The starting design is a 94-residue helical minibinder directed at a lysozyme inhibitor LprI N-terminal domain-containing protein from Burkholderiaceae. Its fourth helix lies along a largely hydrophobic surface formed by the target's helices.

Target sequence: MHSKMKNTIRAVVAFCLASALCGAANGQEIPPACEQLARTMEACTADLARWGDFNDPAGAAKLRESMQANITHLRAGLRQAVRDKGALAVAQHCADHDVKAKIVGDFGGMITPVLMNHGDATNCQNALASMQ

Starting binder sequence: NAEAAAKLIEELKKGGHPDEKKVRHIAEEVQKIGKSDADPEDLLKKLRKYLKQVIELLKKYGKTDPLLKKALIVINFMIVPLMIKFMVQDLLKI

The two are predicted to dock like this:
Amino acid sequence: MHSKMKNTIRAVVAFCLASALCGAANGQEIPPACEQLARTMEACTADLARWGDFNDPAGAAKLRESMQANITHLRAGLRQAVRDKGALAVAQHCADHDVKAKIVGDFGGMITPVLMNHGDATNCQNALASMQ
Amino acid sequence: NAEAAAKLIEELKKGGHPDEKKVRHIAEEVQKIGKSDADPEDLLKKLRKYLKQVIELLKKYGKTDPLLKKALIVINFMIVPLMIKFMVQDLLKI
């Protein structure tokens, strides 16, 4: 029993690591810490744009367009960094405390007008809280 | 987003705000920024300056002032794409 549990745990850990590396090799996945950053940007932009549909529709449309372009660029750049420097180095960069803190601060400031106007920024707030 | 700033200027022409000249100046400068090909970092600095001025006006006249709320919205929507662009650039400095 004890030995079978150790082998099962090792297999699960190895599978998770291999999946992360295989994702990087396929050019479709970036390290999980980096994907969290991208998804946080997407969540915060979606909340701001949804609020903007009723408050500045032209601005909301431009924001969606800009975010799509910038997130595509970010993911492509992170995939390239994985090829150049390895998945571990890129994951450590994306998980860096100062990197996370800057994103939390910048997007926290970004949704302040939404919150001041009693808008719904719940997805952004939850994503930012998860980056602790 | 020069178009959103132009709409704000049109609303200002209807009149009625106690600091109309200051809000008009901010809206006109923001419109110029929306049309500008200048360095995006310089544009972001200017937009942040005008955002601070709108926030100060909101403190003076109350958070519910509809014209100042529109100015805040317009400026914020111009800042965010630039902020995201620079944030992505910084994130890719690995």

Near one end of that helix, binder Phe77 rests against target Leu48, Trp51 and Leu63. In the middle, binder Val80, Met83, Ile84 and Met87 cover the region around target Phe107 and Met110, while binder Leu91, Leu92 and Ile94 reach the area around target Leu74 and His93. Each variant is made from, and compared with, the best design so far, called the template. All structures and binding effects here are computed, and only experiments could confirm them.

## Variant 1: V88A and I94F

Binder Val88 touches target Asn70 and Leu74, and the terminal Ile94 meets target Val90 and His93, with a backbone hydrogen bond to target Lys85. The pair of substitutions is expected to reduce affinity. Phe94 adds contact with target Ala81 and Lys85, but Ala88 no longer reaches Asn70. The gain at the tip may not repay the thinner packing along the helix.

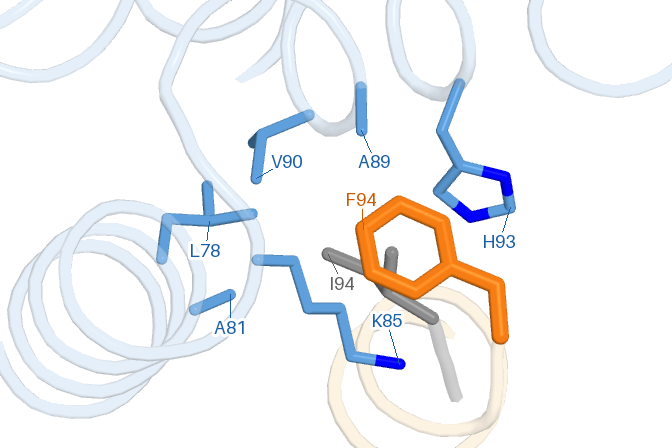
I94F near target Lys85, Val90 and His93, with the old side chain gray, the new one orange and target residues blue. Dashes in these pictures mark polar contacts in a single prediction; the discussion ignores those that don't recur across predictions.

## Variant 2: A27S and M87V

Binder Ala27, in helix 2, has no stable contact with the target, whereas Met87 lies against target Met41, Ile103, Asp106 and Phe107. Predicted affinity is higher, and this variant becomes the template. Ser27 stays out of contact, Val87 keeps only Asp106 and Phe107, and binder Leu91 gains target Leu37. The helix may settle differently, but the contacts do not clearly explain the gain.

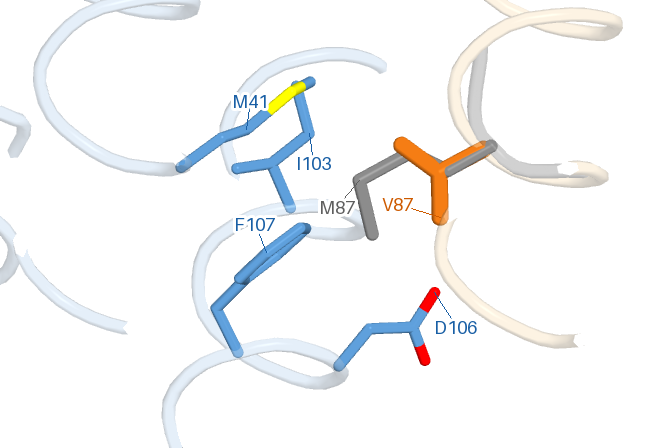
M87V beside target Met41, Ile103, Asp106 and Phe107.

## Variant 3: V80W and V87M

Binder Val80 contacts target Leu48, Leu63 and Met110, and Val87 contacts target Asp106 and Phe107. Predicted affinity is essentially unchanged, so the template stays. Trp80 adds target Trp51 and Met87 regains target Ile103, while binder Asn76 loses its hydrogen bond to the backbone of target Met110. Gains and losses may roughly cancel.

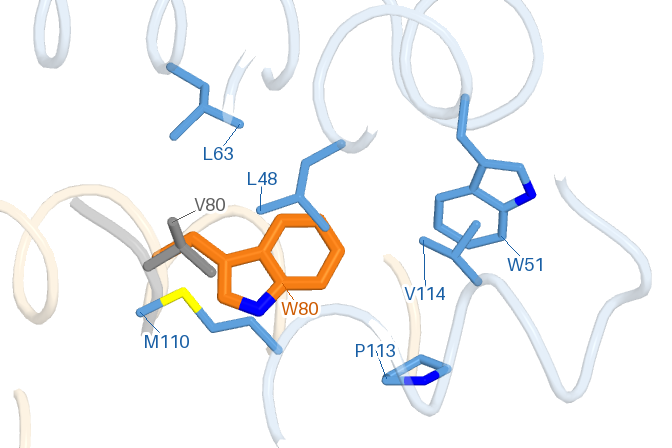
V80W among target Leu48, Trp51, Leu63 and Met110.

## Variant 4: V80M

Binder Val80, between target Leu48, Leu63 and Met110, now changes alone. The substitution is expected to reduce affinity. Met80 lets go of Leu63, and the hydrogen bond from binder Asn76 disappears again. Since the larger tryptophan kept Leu63, shape seems a likelier problem than size alone.

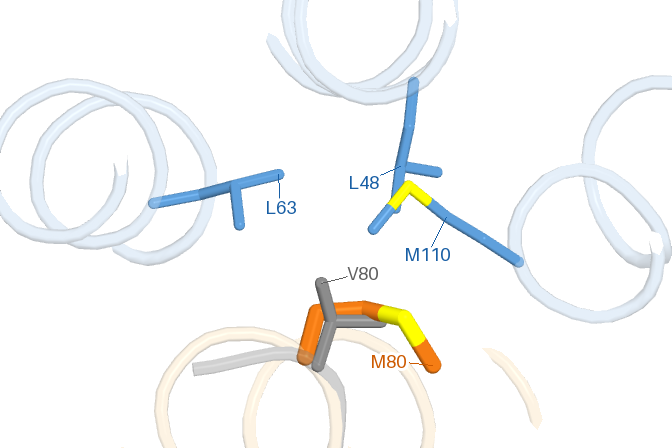
V80M with target Leu48, Leu63 and Met110.

## Variant 5: F77L

Binder Phe77 spreads across target Leu48, Trp51, Gly52, Asp56, Gly59, Ala60 and Leu63. With leucine here, predicted affinity is much higher, and F77L joins the template.

Leu77 retains only Asp56, but helix 3 makes new contacts: binder Leu51 with target Gly109 and Met110, and binder Ile55 with target Thr112. Removing the ring plausibly lets the binder settle with this helix closer to the target. A residue with many contacts can thus still be worth replacing.

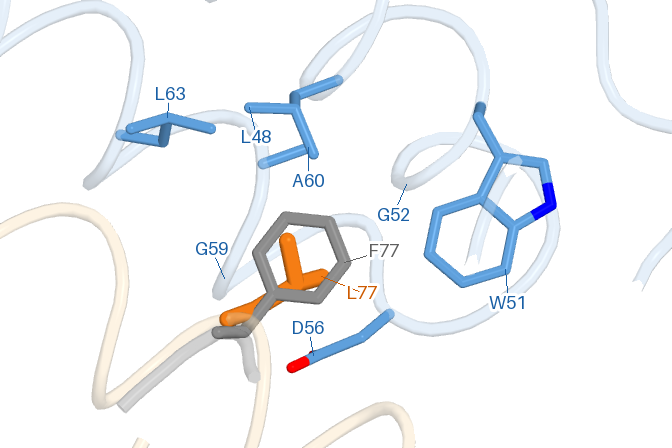
F77L near target Leu48, Trp51, Asp56 and Leu63.

## Variant 6: P81H and L91M

Binder Pro81 touches target Leu63, while Leu91 meets target Leu37 and Leu74 and hydrogen-bonds through its backbone to target His93. Predicted affinity is lower. His81 hydrogen-bonds to target Asn70, and Met91 moves to target Leu78, His93 and Cys94. The binder shifts and loses contacts from its Leu51 and Leu58, which may outweigh the new bond.

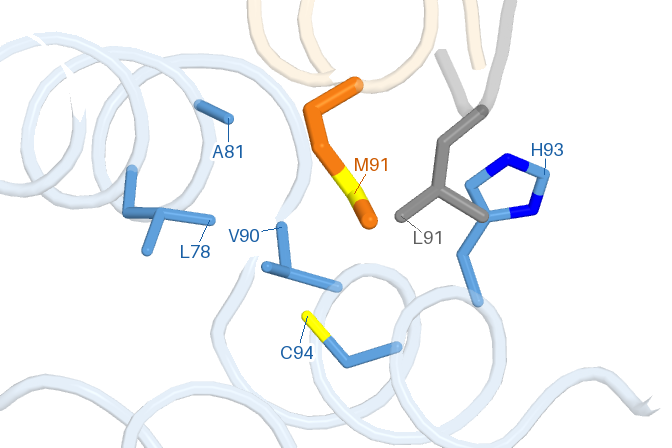
L91M near target Leu78, His93 and Cys94, with the old binder overlaid on the new pose.

## Variant 7: I55F, K59L, M83A and K85R

Binder Ile55 contacts target Thr112 and Pro113, Lys59 target Met116, and Met83 target Asp106 and Met110; binder Lys85 grazes target Asn70. Together the substitutions are expected to reduce affinity. Leu59 and Arg85 keep the same partners, but Phe55 trades Pro113 for Met116, Ala83 hardly reaches Met110, and binder Leu51 disengages. Poorer coverage around Met110 is a likely cause.

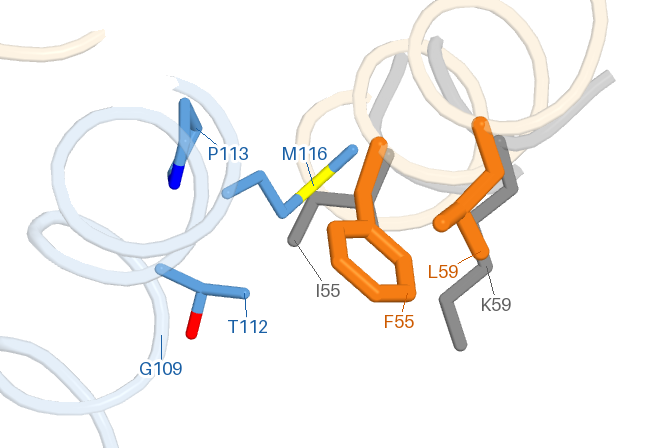
I55F and K59L beside target Thr112, Pro113 and Met116.

## Variant 8: N1Q and K85Q

Binder Asn1 rests against target Lys62, and binder Lys85 skims target Asn70. Predicted affinity is much lower. Both glutamines make only glancing contact, and binder Leu51 and Ile55 lose the contacts gained with F77L. The local changes do not explain so large an effect.

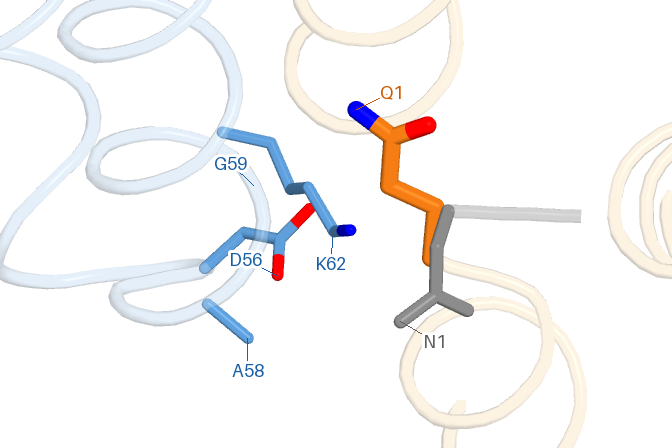
N1Q near target Asp56, Gly59 and Lys62.

## Variant 9: R48K

In the template, binder Arg48 on helix 3 forms a salt bridge with target Asp106. Lysine is expected to reduce affinity sharply. Although still positive, Lys48 finds no lasting partner, and helix 3 loses contacts with target Gly109, Met110 and Thr112. Arginine's longer reach and broad guanidinium group probably help hold this helix in place.

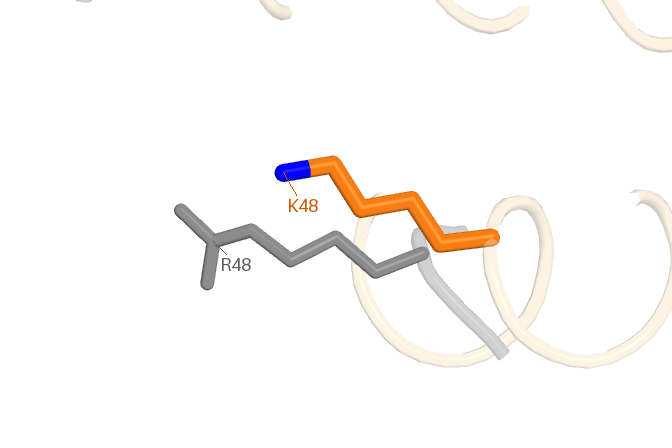
R48K with the old binder overlaid on the new pose and no target residue near enough to draw.

## Variant 10: V80I and I94E

Binder Val80 now touches target Leu63 and Met110, while Ile94 touches target His93 and bonds through its backbone to target Lys85. This variant has much lower predicted affinity. The binder sits in a different orientation, with Ile80 against target Met67, Asn70 and Met110, and Glu94 detached. Either extra bulk in the center or a charge replacing the hydrophobic tip could be responsible.

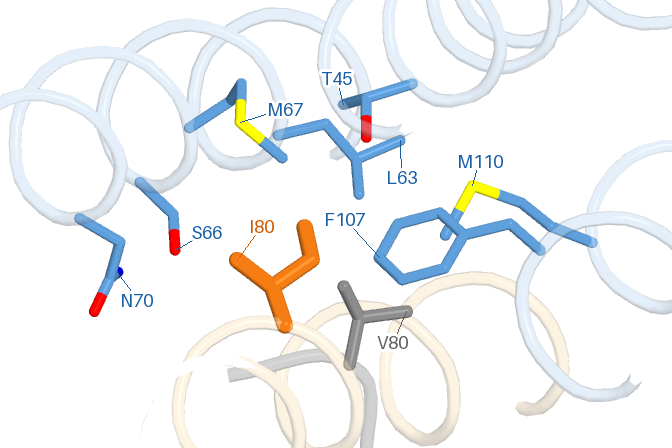
V80I near target Met67, Asn70 and Met110, with the old binder overlaid on the new pose.

## Variant 11: L51T, P81Y, K85H and I94N

Binder Leu51 covers target Gly109 and Met110, and Pro81 meets target Leu63. Binder Lys85 brushes target Asn70, and Ile94 engages target Lys85 and His93. Predicted affinity is lower. Tyr81 adds target Lys62 and Ser66, and His85 hydrogen-bonds to Asn70, but Thr51 only grazes Gly109 and Asn94 keeps just its backbone bond. The additions apparently cannot replace the lost hydrophobic packing.

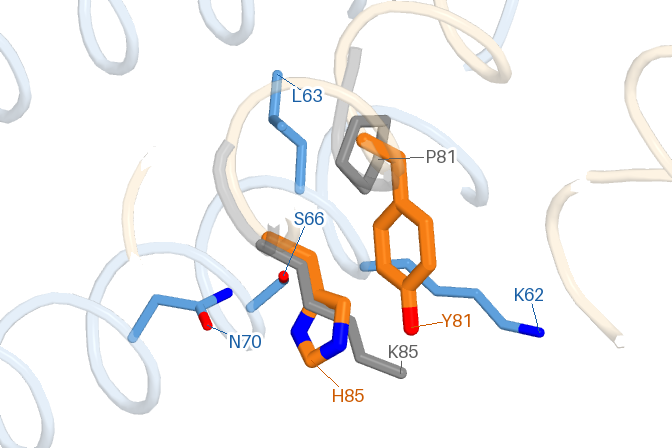
P81Y and K85H beside target Lys62, Leu63, Ser66 and Asn70.

## Variant 12: L77Y

Binder Leu77 touches only target Asp56. Tyrosine here is expected to reduce affinity greatly. Tyr77 recovers much of the old phenylalanine footprint and hydrogen-bonds to the backbone of target Leu48 and Gly52, yet the helix 3 contacts gained with F77L vanish. This supports the inference that an aromatic ring here fits locally at the expense of the wider interface.

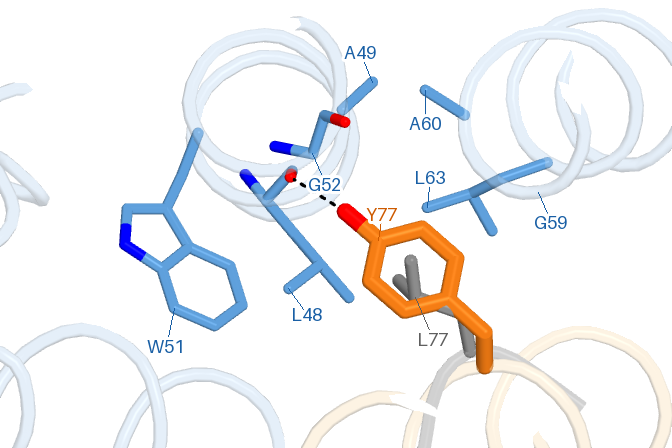
L77Y among target Leu48, Trp51, Gly52 and Leu63.

## Variant 13: V80L and L92T

Binder Val80 meets target Leu63 and Met110, and Leu92 nestles among target His73, Leu74, Gly77 and Leu78. Predicted affinity is far lower. Leu80 keeps the same partners, but Thr92 has no stable contact, and binder Met83 and Ile84 lose Met110. Threonine is probably too short and polar for its patch, though Leu80 may also disturb its neighbors.

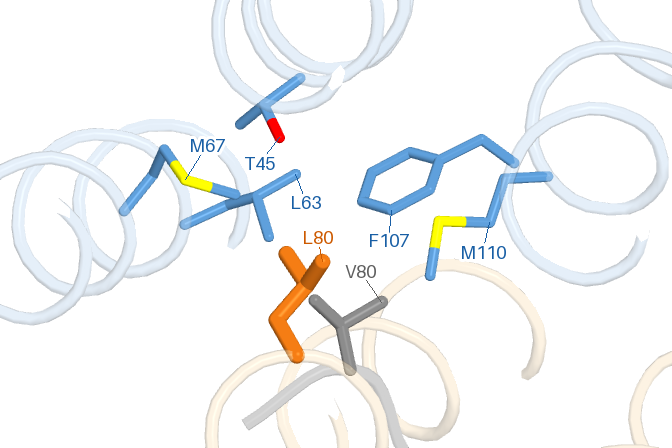
V80L near target Leu63 and Met110, with the old binder overlaid on the new pose.

## Variant 14: I55Y

Binder Ile55 lies over target Thr112 and Pro113. The substitution is expected to reduce affinity substantially. Like Phe55 earlier, Tyr55 exchanges Pro113 for target Met116, and here binder Leu51 and Leu58 both lose contacts. An aromatic ring seems too bulky to let helix 3 lie close.

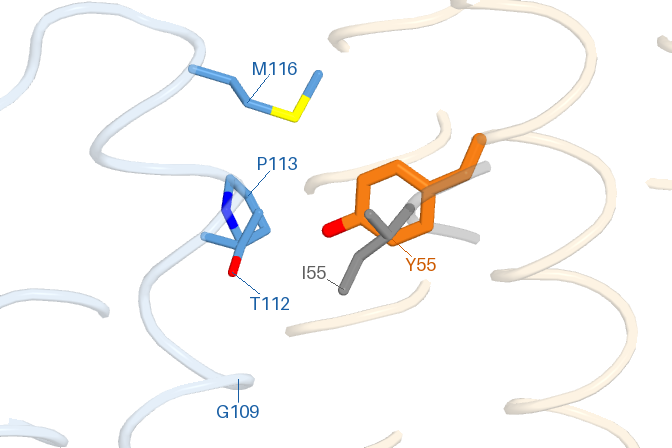
I55Y beside target Thr112, Pro113 and Met116.

## Variant 15: I84M

Binder Ile84 contacts target Phe107 and Met110. With methionine, predicted affinity is much lower. Met84 keeps Phe107 but leaves Met110 for target Met67 and Asn70, and the binder loses its Arg48 salt bridge and Leu51 contacts. The compact, branched isoleucine may set a spacing that lets both helices engage.

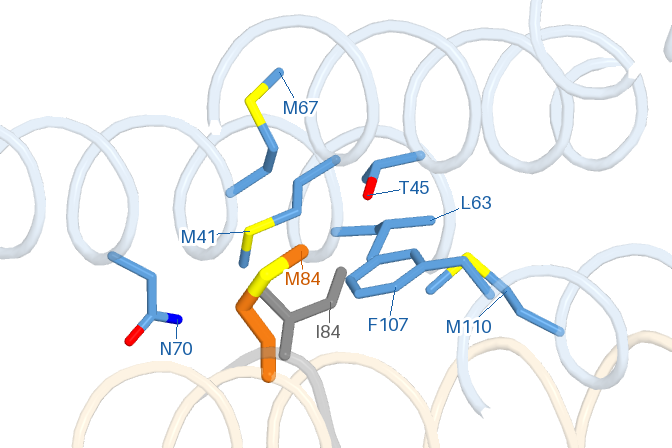
I84M among target Met67, Asn70, Phe107 and Met110.

## Variant 16: N1Y, R48H, L51S and K69T

Binder Asn1 touches target Lys62, Arg48 pairs with target Asp106, Leu51 covers target Gly109 and Met110, and Lys69 hydrogen-bonds to target Asn117. The set is expected to reduce affinity strongly. Tyr1 keeps Lys62, but His48 offers a hydrogen bond in place of the salt bridge, Ser51 scarcely reaches Gly109, and Thr69 loses contact. These shorter side chains probably weaken several attachments at once.

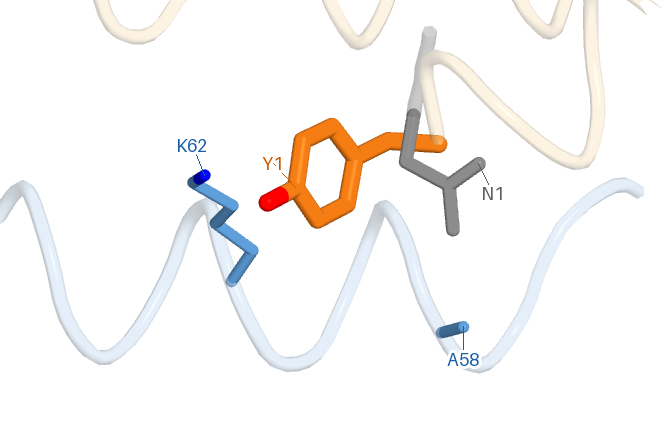
N1Y beside target Ala58 and Lys62.

## Variant 17: I73L, L91F, K93E and I94L

Binder Ile73 meets target Trp51 and Asn55, and Leu91 meets target Leu37, Leu74 and His93. Binder Lys93 grazes that histidine, which Ile94 engages along with target Lys85. Predicted affinity is far lower. Leu73 spreads toward target Leu48, Phe91 moves toward target Leu78 and Cys94, Leu94 adds target Val90, and Glu93 sits free. The binder is displaced and sheds helix 3 contacts, a likely cost that no single substitution can be blamed for.

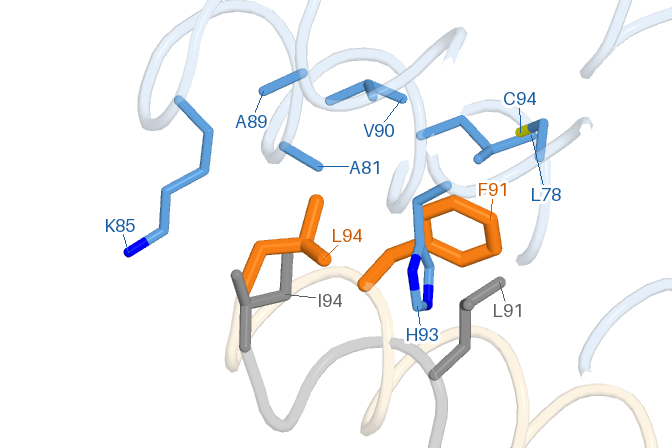
L91F and I94L near target Leu78, Val90 and His93, with the old binder overlaid on the new pose.

## Variant 18: N1S, V87M, V88M and I94F

Binder Asn1 contacts target Lys62, Val87 target Asp106, Val88 target Asn70 and Leu74, and Ile94 target Lys85 and His93. The combination is expected to reduce affinity greatly. Ser1 hydrogen-bonds to target Asp56, Met87 and Phe94 broaden their contacts, and Met88 keeps the same partners. However, the binder's Arg48 salt bridge and Leu51 contacts disappear, again suggesting that local gains cannot make up for loosening helix 3.

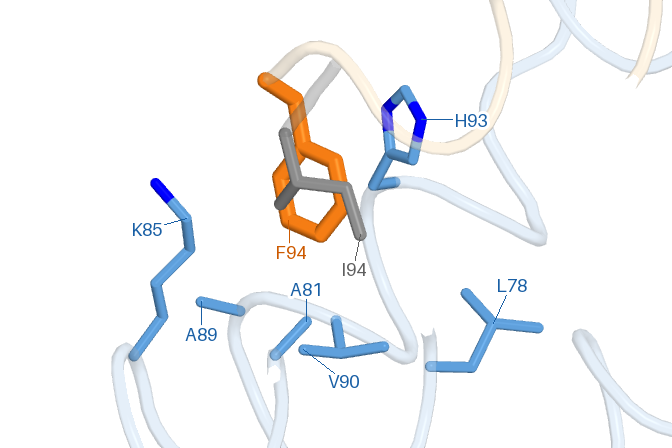
I94F near target Ala81, Lys85, Val90 and His93.

## Variant 19: A4E, N76F, V87M and V88I

Binder Ala4 has no stable contact, while Asn76 touches target Pro113, Val87 target Asp106, and Val88 target Asn70 and Leu74. The combination is expected to enhance affinity, and it becomes the template.

Glu4 stays off the interface. Phe76 adds target Leu48, Trp51 and Met110, Met87 adds target Ile103, Phe107 and Met110, and Ile88 adds target Met41. The likely benefit is fuller hydrophobic packing with helix 3 still in place, although the individual contributions cannot be separated.

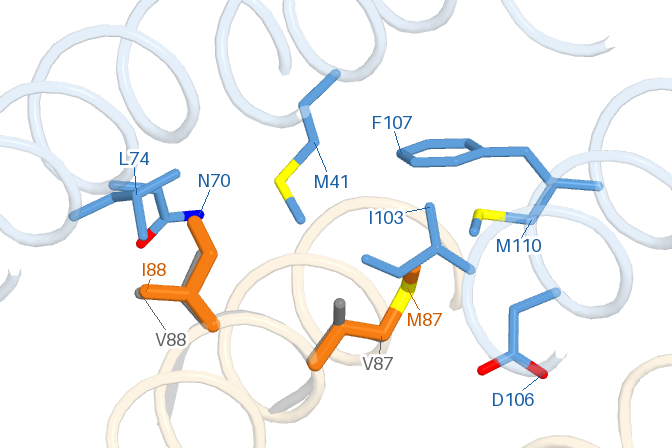
V88I and V87M among target Met41, Leu74, Ile103 and Phe107.

## The resulting design

Variant 19 is the best overall, with much higher predicted affinity than the start and a confidently modelled interface. It carries A4E, A27S, N76F, F77L and V88I, while position 87 has returned to methionine.

Final binder sequence: NAEEAAKLIEELKKGGHPDEKKVRHISEEVQKIGKSDADPEDLLKKLRKYLKQVIELLKKYGKTDPLLKKALIVIFLMIVPLMIKFMIQDLLKI

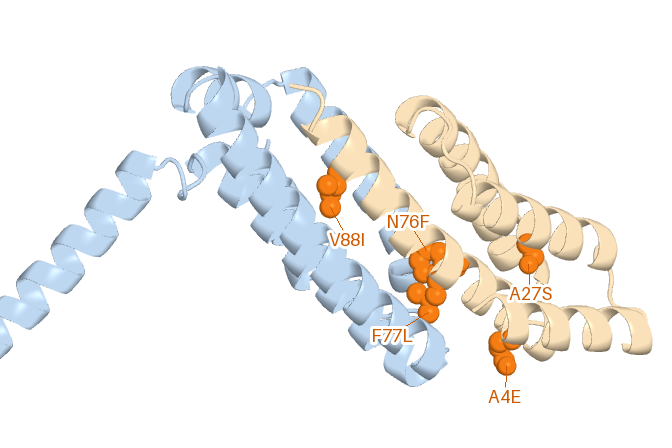
The final complex, with the target pale blue, the binder pale orange and side chains that differ from the start as orange spheres.

The predictions favor a binder that lays two helices on this target. On helix 3, they favor arginine at 48 to pair with target Asp106, and aliphatic Leu51 and Ile55 over the target stretch from Gly109 to Pro113. On helix 4, they favor leucine at 77, compact branched residues at 80 and 84, and hydrophobic coverage from Met83, Leu91 and Leu92, followed by the terminal Ile94. Phe76, Met87 and Ile88 are favored as a group, though both valine and methionine at 87 appear in improved variants.

The clearest things to avoid are aromatic rings at binder positions 55 and 77, lysine at 48, and methionine at 80 or 84. Polar replacements at 51, 92 and 94 also look unfavorable, but appear only alongside other substitutions. Above all, the predictions favor added packing that leaves helix 3 seated against the target.